The binder covers a largely hydrophobic surface of the chemotaxis protein CheW from a Gammaproteobacteria bacterium, formed mostly by strands and neighbouring loops.

Target sequence: MSPLSTRDPLAILHDMERRSRAHAIGMPQREEVKVGWSGIAFRVGKENLLVHADEILEILTYPAITRVPGTQAWVKGVANVRGNLLPVMDLGGYLNGHRTPVNRTTRVLVSNQQGVFVGLVVDEVLGQRQFDEDERFTWDAANDDALDSTPYSAEGFRRDEETWRVFKLGQLTTQSRFMQVAV

Starting binder, a 67-residue helical minibinder: MSEKLIELIREQIDKLEVKAETSPDREEILELIREQREALASDDGEELIGEYFFKASFYINKEEDEQ

This is the structural model for those sequences.
């Protein structure tokens, strides 16, 4: 299993390209700015949360809801989104009993993680965010009483005196409590 | 139960019937269809419909039926 010291044509080509690029540019490689995290920032109550963009299918304004009786208070009902029936849940209601108000900032995060197609009502979507690695903040996993639940990550970030915590939609949809919508 | 909700439940039943043809969860889906039909036929089926409706949504959108 010795490493083979072979000068293959692809390696030669890469070396030529590297030398040519260094000569042409003359500037430091950028970047490699270490993006520690990238995704979508949103707010639930007073919590600043982050979600990877690939967990979100789309972001909607609050749609017309058809109520479904016999369901938990955090279950808002269903909406018709382009012919698909979207169950709509109040994420703040589910997580901590915060009844999310419906106003001009209210948004619905649409996800289909683990086969669970759902819309999650949040107080506000703050847009795309990137955090550098030096902004990383790790929660001690057991320090927060309500947060040994699986949808909150230990991964977080701090910027401008605000703390942002990564939220995992795929973990939310595996919780049996989330699937128990009936009262 | 509102007529709009009844219409949505019937749409779910149609989709569940298609899903059951190929799903490894066929028996669970068929039982859910029976439960939804029973709730539609009962004067007080509304109490059960919340659970059935969202469980149906789960099976309809589940992507584990590739074989």

All structures and outcomes here are a structural model's predictions, plausible but never checked by experiment. Each round makes substitutions in the parent, the best design so far, and is judged against it. Substituted residues are the binder's, and the residues they touch are the target's.

What does F54I/N61M do? In the binder's third helix, Phe54 rests on the target's Val75, Pro87, Met89 and Val181, and Asn61 on Phe117. The pair is expected to hurt. Met61 adds Asn84, but Ile54 keeps only Pro87 and Val181, perhaps because it cannot fill the ring's space.

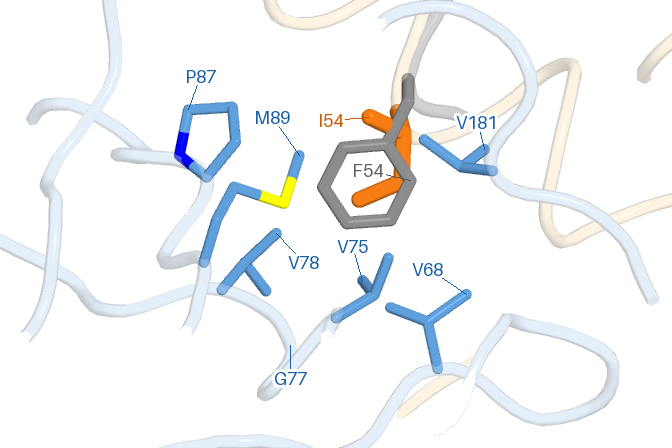
F54I near the target's Val75, Pro87, Met89 and Val181, with the old side chain gray, the new one orange and target residues blue. Only one of the repeated predictions is pictured each time, with dashes for its possible hydrogen bonds; the description keeps to bonds found in a majority of the models.

How does E46D/S57I/N61H fare? Along the same helix, Glu46 touches Pro69, Ser57 grazes Leu85, Pro87 and Phe117, and Asn61 meets Phe117. This set is expected to help and becomes the parent. Asp46 retains Pro69, His61 only brushes Asn84 and Leu85, and Ile57 settles onto Leu85 and Pro87. Covering that nonpolar patch is a plausible reason, though no substitution is isolated.

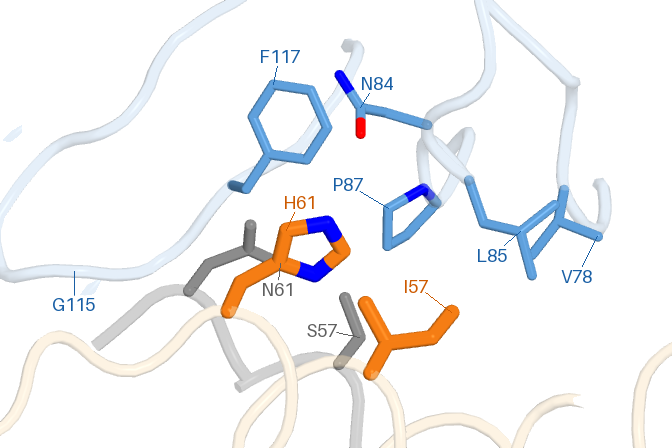
S57I and N61H beside the target's Asn84, Leu85, Pro87 and Phe117.

What about L5E/E51Q? Leu5, in the first helix, lies against Val68 and Pro69, while Glu51 skims Val181 and Ala182. The change is expected to hurt badly, and no reliable bound arrangement emerges. A charge against nonpolar residues could be costly, but E51Q may also contribute.

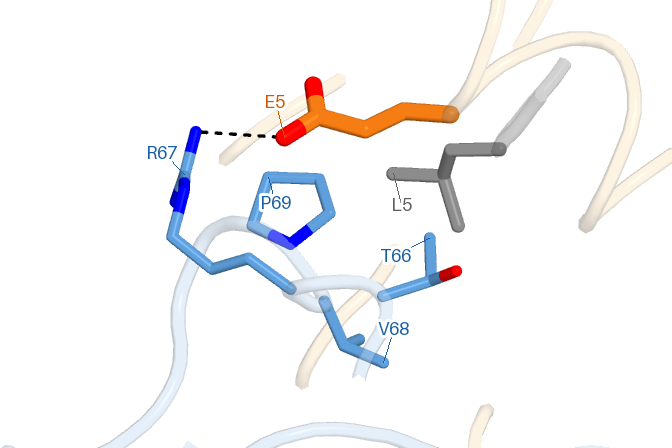
L5E by the target's Val68 and Pro69.

And L5F/L8I? Leu5 covers Val68 and Pro69, and Leu8 covers Thr66 and Leu85. Together these are expected to hurt greatly. Phe5 keeps both partners, but Ile8 scarcely reaches Leu85, and the binder's Lys4 leaves Thr66. Shape seems to matter here as well as hydrophobicity.

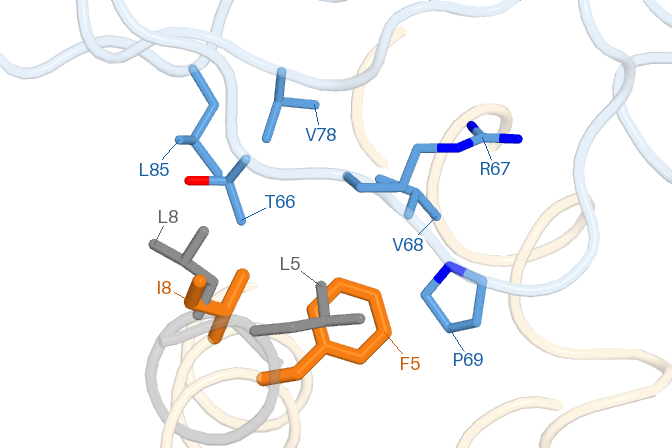
L5F and L8I near the target's Thr66, Val68, Pro69 and Leu85.

What follows from K15R/G50A? Lys15 has no lasting target contact, and Gly50 makes a backbone hydrogen bond with Pro69. The substitutions are expected to help, and both are kept. Arg15 hydrogen-bonds to Asn84 and the backbone of Gly83, while Ala50 trades the glycine's bond for packing on Ala182. Arginine's extra hydrogen-bond donors and alanine's helix-favoring methyl could each contribute.

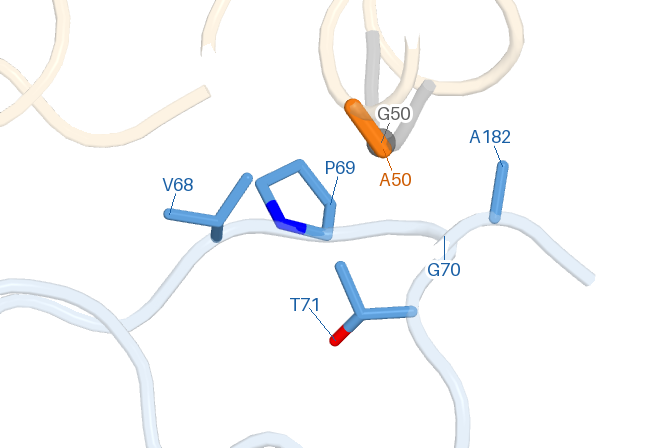
G50A among the target's Pro69, Gly70, Thr71 and Ala182.

How does K4E/D46N/A50K compare? Lys4 leans on Thr66, Asp46 on Pro69 and Ala50 on Ala182. The trio is expected to hurt severely. Glu4 hydrogen-bonds to Thr66, Asn46 stays on Pro69 and Lys50 adds Gly70, but the binder's Leu5 loses Val68 and Pro69. The long lysine may push the binder off this loop.

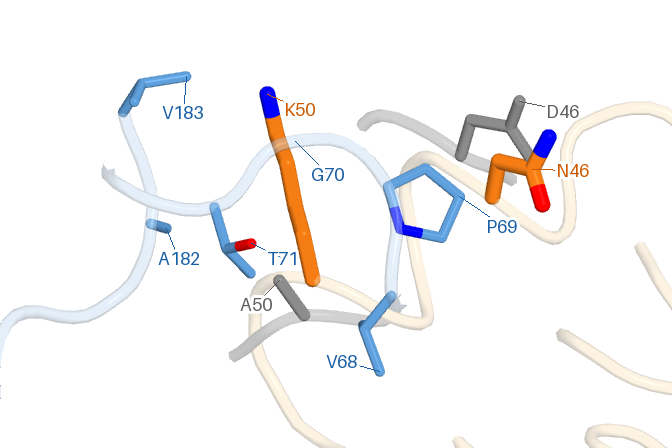
A50K and D46N near the target's Pro69, Gly70 and Ala182.

What happens with F54L? Phe54 now spans Val68, Val75, Val78, Pro87, Met89 and Val181. This substitution is expected to hurt. Leu54, like the earlier isoleucine, holds only Pro87 and Val181, suggesting that this pocket needs the ring's breadth.

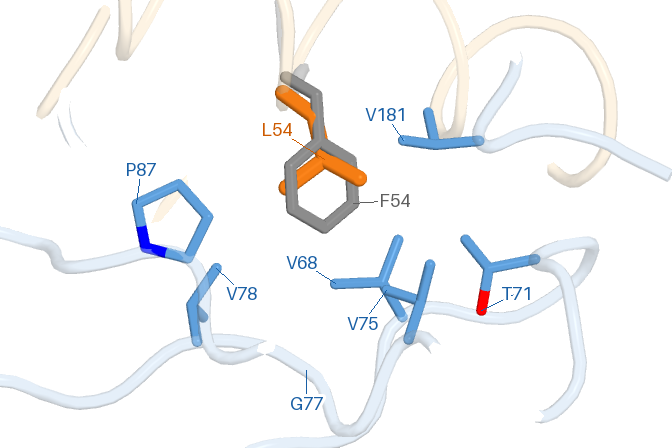
F54L amid the target's Val68, Val75, Val78, Pro87 and Val181.

Where does I49V/A50F/E51Q lead? Ile49 sits on Pro69 and Ala50 on Ala182, which Glu51 just brushes. The combination is expected to hurt heavily, leaving the binder without a dependable placement. Crowding by Phe50 is one possibility, although E51Q appeared in the earlier round with this result too.

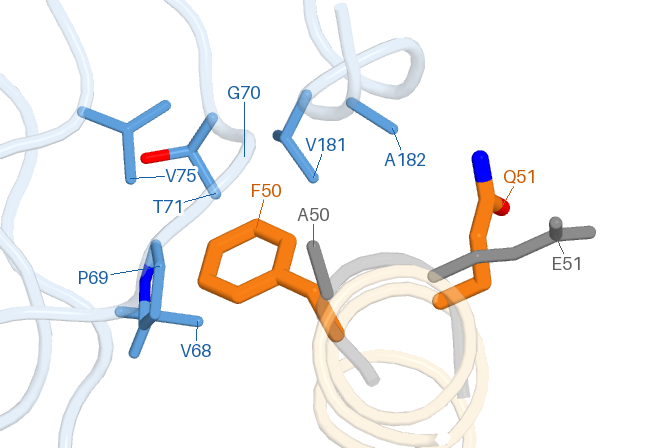
A50F and E51Q near the target's Pro69, Gly70, Val181 and Ala182.

What is the effect of L8Q? Leu8 bridges Thr66 and Leu85. Glutamine here is expected to hurt. It keeps Leu85 but gives up Thr66, and its polar amide probably matches this surface less well than leucine's branched tip.

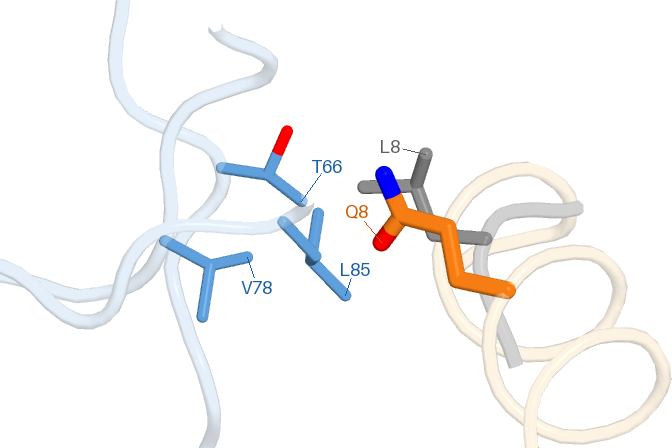
L8Q by the target's Thr66 and Leu85.

How about A50R/F53L? Ala50 meets Ala182, and Phe53 covers Val68, Val78 and Leu85. These are expected to hurt a great deal. Arg50 also reaches Gly70 and Thr71, but Leu53 only skims the ring's former partners, and the binder's Leu5 and Asp46 come off Pro69. Added bulk at 50 and lost bulk at 53 could both unseat the helix.

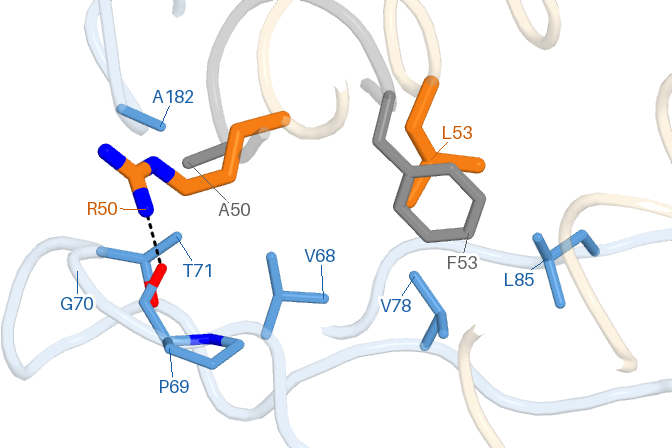
A50R and F53L near the target's Val68, Gly70, Val78, Leu85 and Ala182.

What comes of D46L/I49M/H61V? Asp46 and Ile49 both touch Pro69, while His61 now lies on Asn84 and Phe117. This set is expected to hurt sharply. Leu46 keeps Pro69 and Val61 keeps Phe117, but Met49 merely grazes Val68, and the binder's Ala50 loses Ala182. Weaker packing around the target's Pro69 may be responsible.

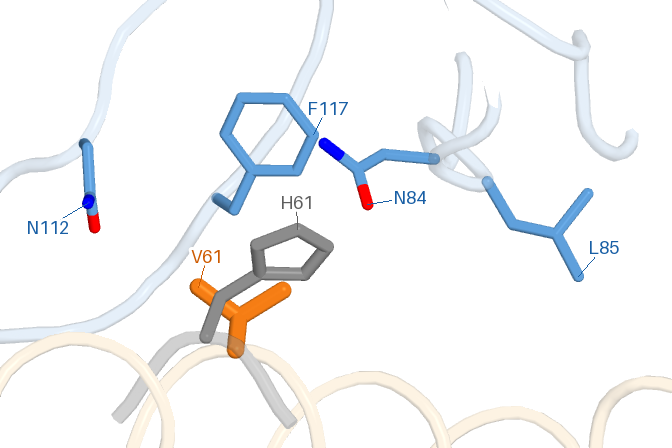
H61V beside the target's Asn84 and Phe117.

What does D14A/L32I/D65S bring? Asp14, Leu32 and Asp65, one in each helix, have no persistent target contact. Replacing them is expected to help, and all three carry forward. Only Ser65 approaches the target, brushing Asn112. Elsewhere, the binder's Phe58 gains Val118, while its Phe54 loses Met89 and its His61 loses Asn84. These shifts do not clearly explain the gain.

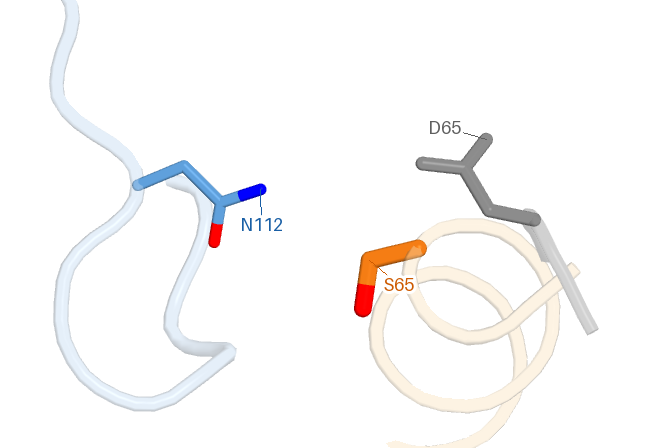
D65S near the target's Asn112, with the old binder laid onto the new pose.

How does I57M turn out? Ile57 rests on Leu85 and Pro87. Methionine is expected to hurt substantially, even though it adds Val78 and Leu86. The binder's Phe53 loses Leu85, and its Phe58 exchanges Pro87 and Val118 for Gly115, so the longer side chain seems to disturb its aromatic neighbours.

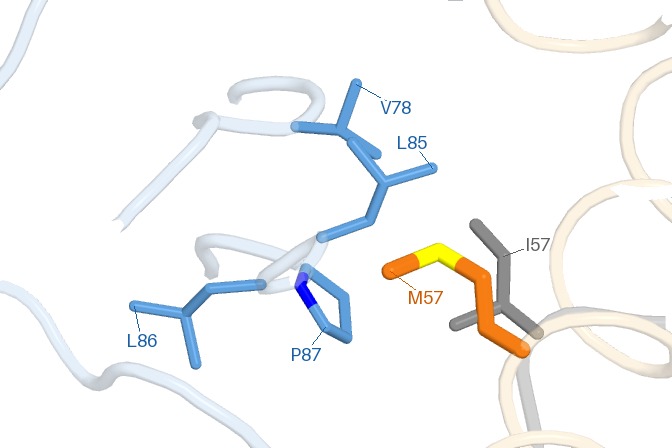
I57M against the target's Val78, Leu85, Leu86 and Pro87.

What about K4R/E64Y/S65Y? Lys4 contacts Thr66, while Glu64 and Ser65, near the binder's tail, graze Asn84 and Asn112 respectively. The three are expected to hurt. Arg4 stays on Thr66, Tyr64 finds no stable partner, and Tyr65 lies against Asn112 and Phe117. The contacts offer no clear cause.

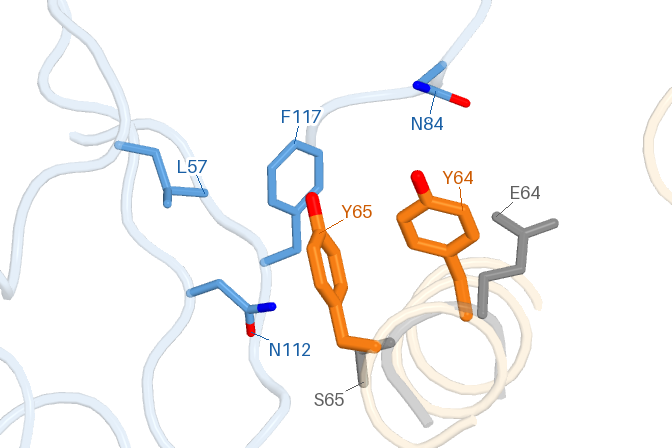
S65Y and E64Y near the target's Asn84, Asn112 and Phe117.

What does H61Q change? In this parent, His61 touches Phe117 and hydrogen-bonds to the backbone of Leu85. Glutamine is expected to help and is adopted. It both packs against Phe117 and hydrogen-bonds to that residue's backbone, while the binder's Lys62 gains Gly115. The flexible amide may fit this strand better than histidine's ring.

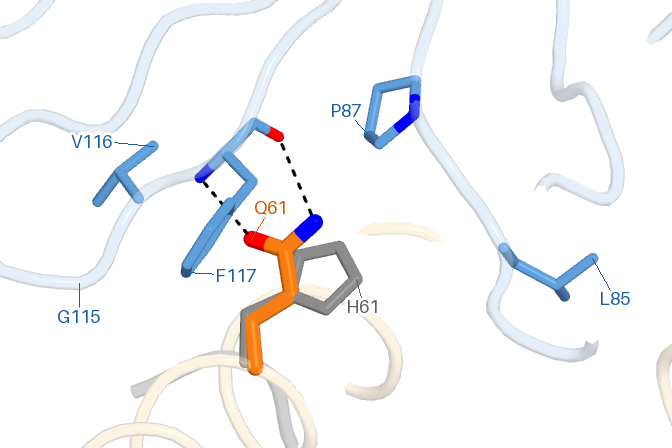
H61Q beside the target's Leu85, Gly115 and Phe117.

And K4E/E47R/Q61H? Lys4 touches Thr66, Glu47 skims Ala182 and Val183, and Gln61 holds Phe117. The result is expected to hurt. Glu4 adds a hydrogen bond to Thr66 and Arg47 remains peripheral, but His61 lacks the bond to Phe117, and the binder's Arg15 loses its bond to Asn84. Undoing the previous gain probably explains part of this.

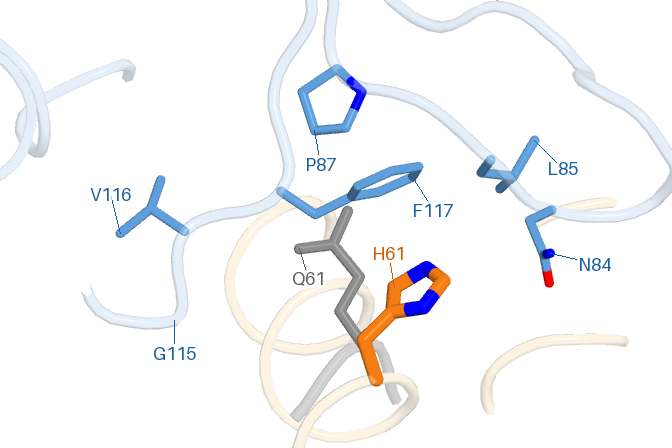
Q61H near the target's Asn84, Leu85 and Phe117.

The best design overall comes from the H61Q round. It carries D14A/K15R/L32I/E46D/G50A/S57I/N61Q/D65S relative to the start, is predicted to be far better, and has a confidently modelled interface.

Its sequence: MSEKLIELIREQIARLEVKAETSPDREEILEIIREQREALASDDGDELIAEYFFKAIFYIQKEESEQ

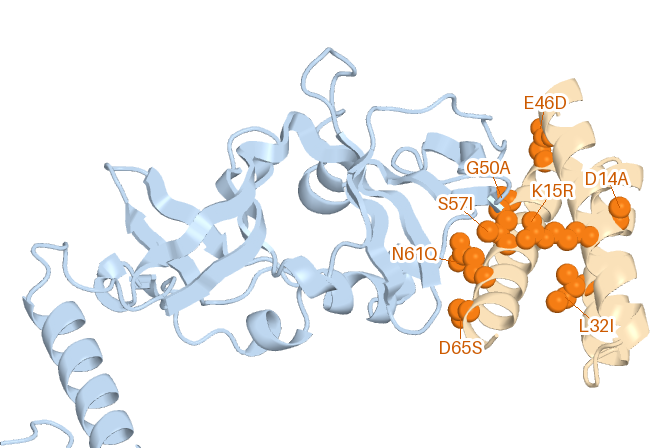
The whole final complex, with the target pale blue, the binder pale orange and side chains that differ from the start as orange spheres.

For this target, the predictions favor a closely fitted hydrophobic core. The binder's Phe53, Phe54, Ile57 and Phe58 cover the target's Val68, Val75, Val78, Leu85, Pro87, Val116, Val118, Met179 and Val181. Single substitutions support phenylalanine over leucine at 54 and isoleucine over methionine at 57; Phe58 is never varied. Alongside, the binder's Leu5, Leu8 and Ile49 supply aliphatic packing on the target's Thr66, Val68, Pro69 and Leu85, and a small alanine at 50 fits against Gly70, Thr71 and Ala182.

At the rim, the predictions favor side chains that hydrogen-bond to the target's backbone: Gln61 to Phe117 and, with less direct evidence, Arg15 to Gly83. They disfavor shrinking the ring at 54, lengthening 57 or putting glutamine at 8. Bulk at 50, leucine at 53, glutamate at 5 and glutamine at 51 also look best avoided, though each is seen only alongside other substitutions.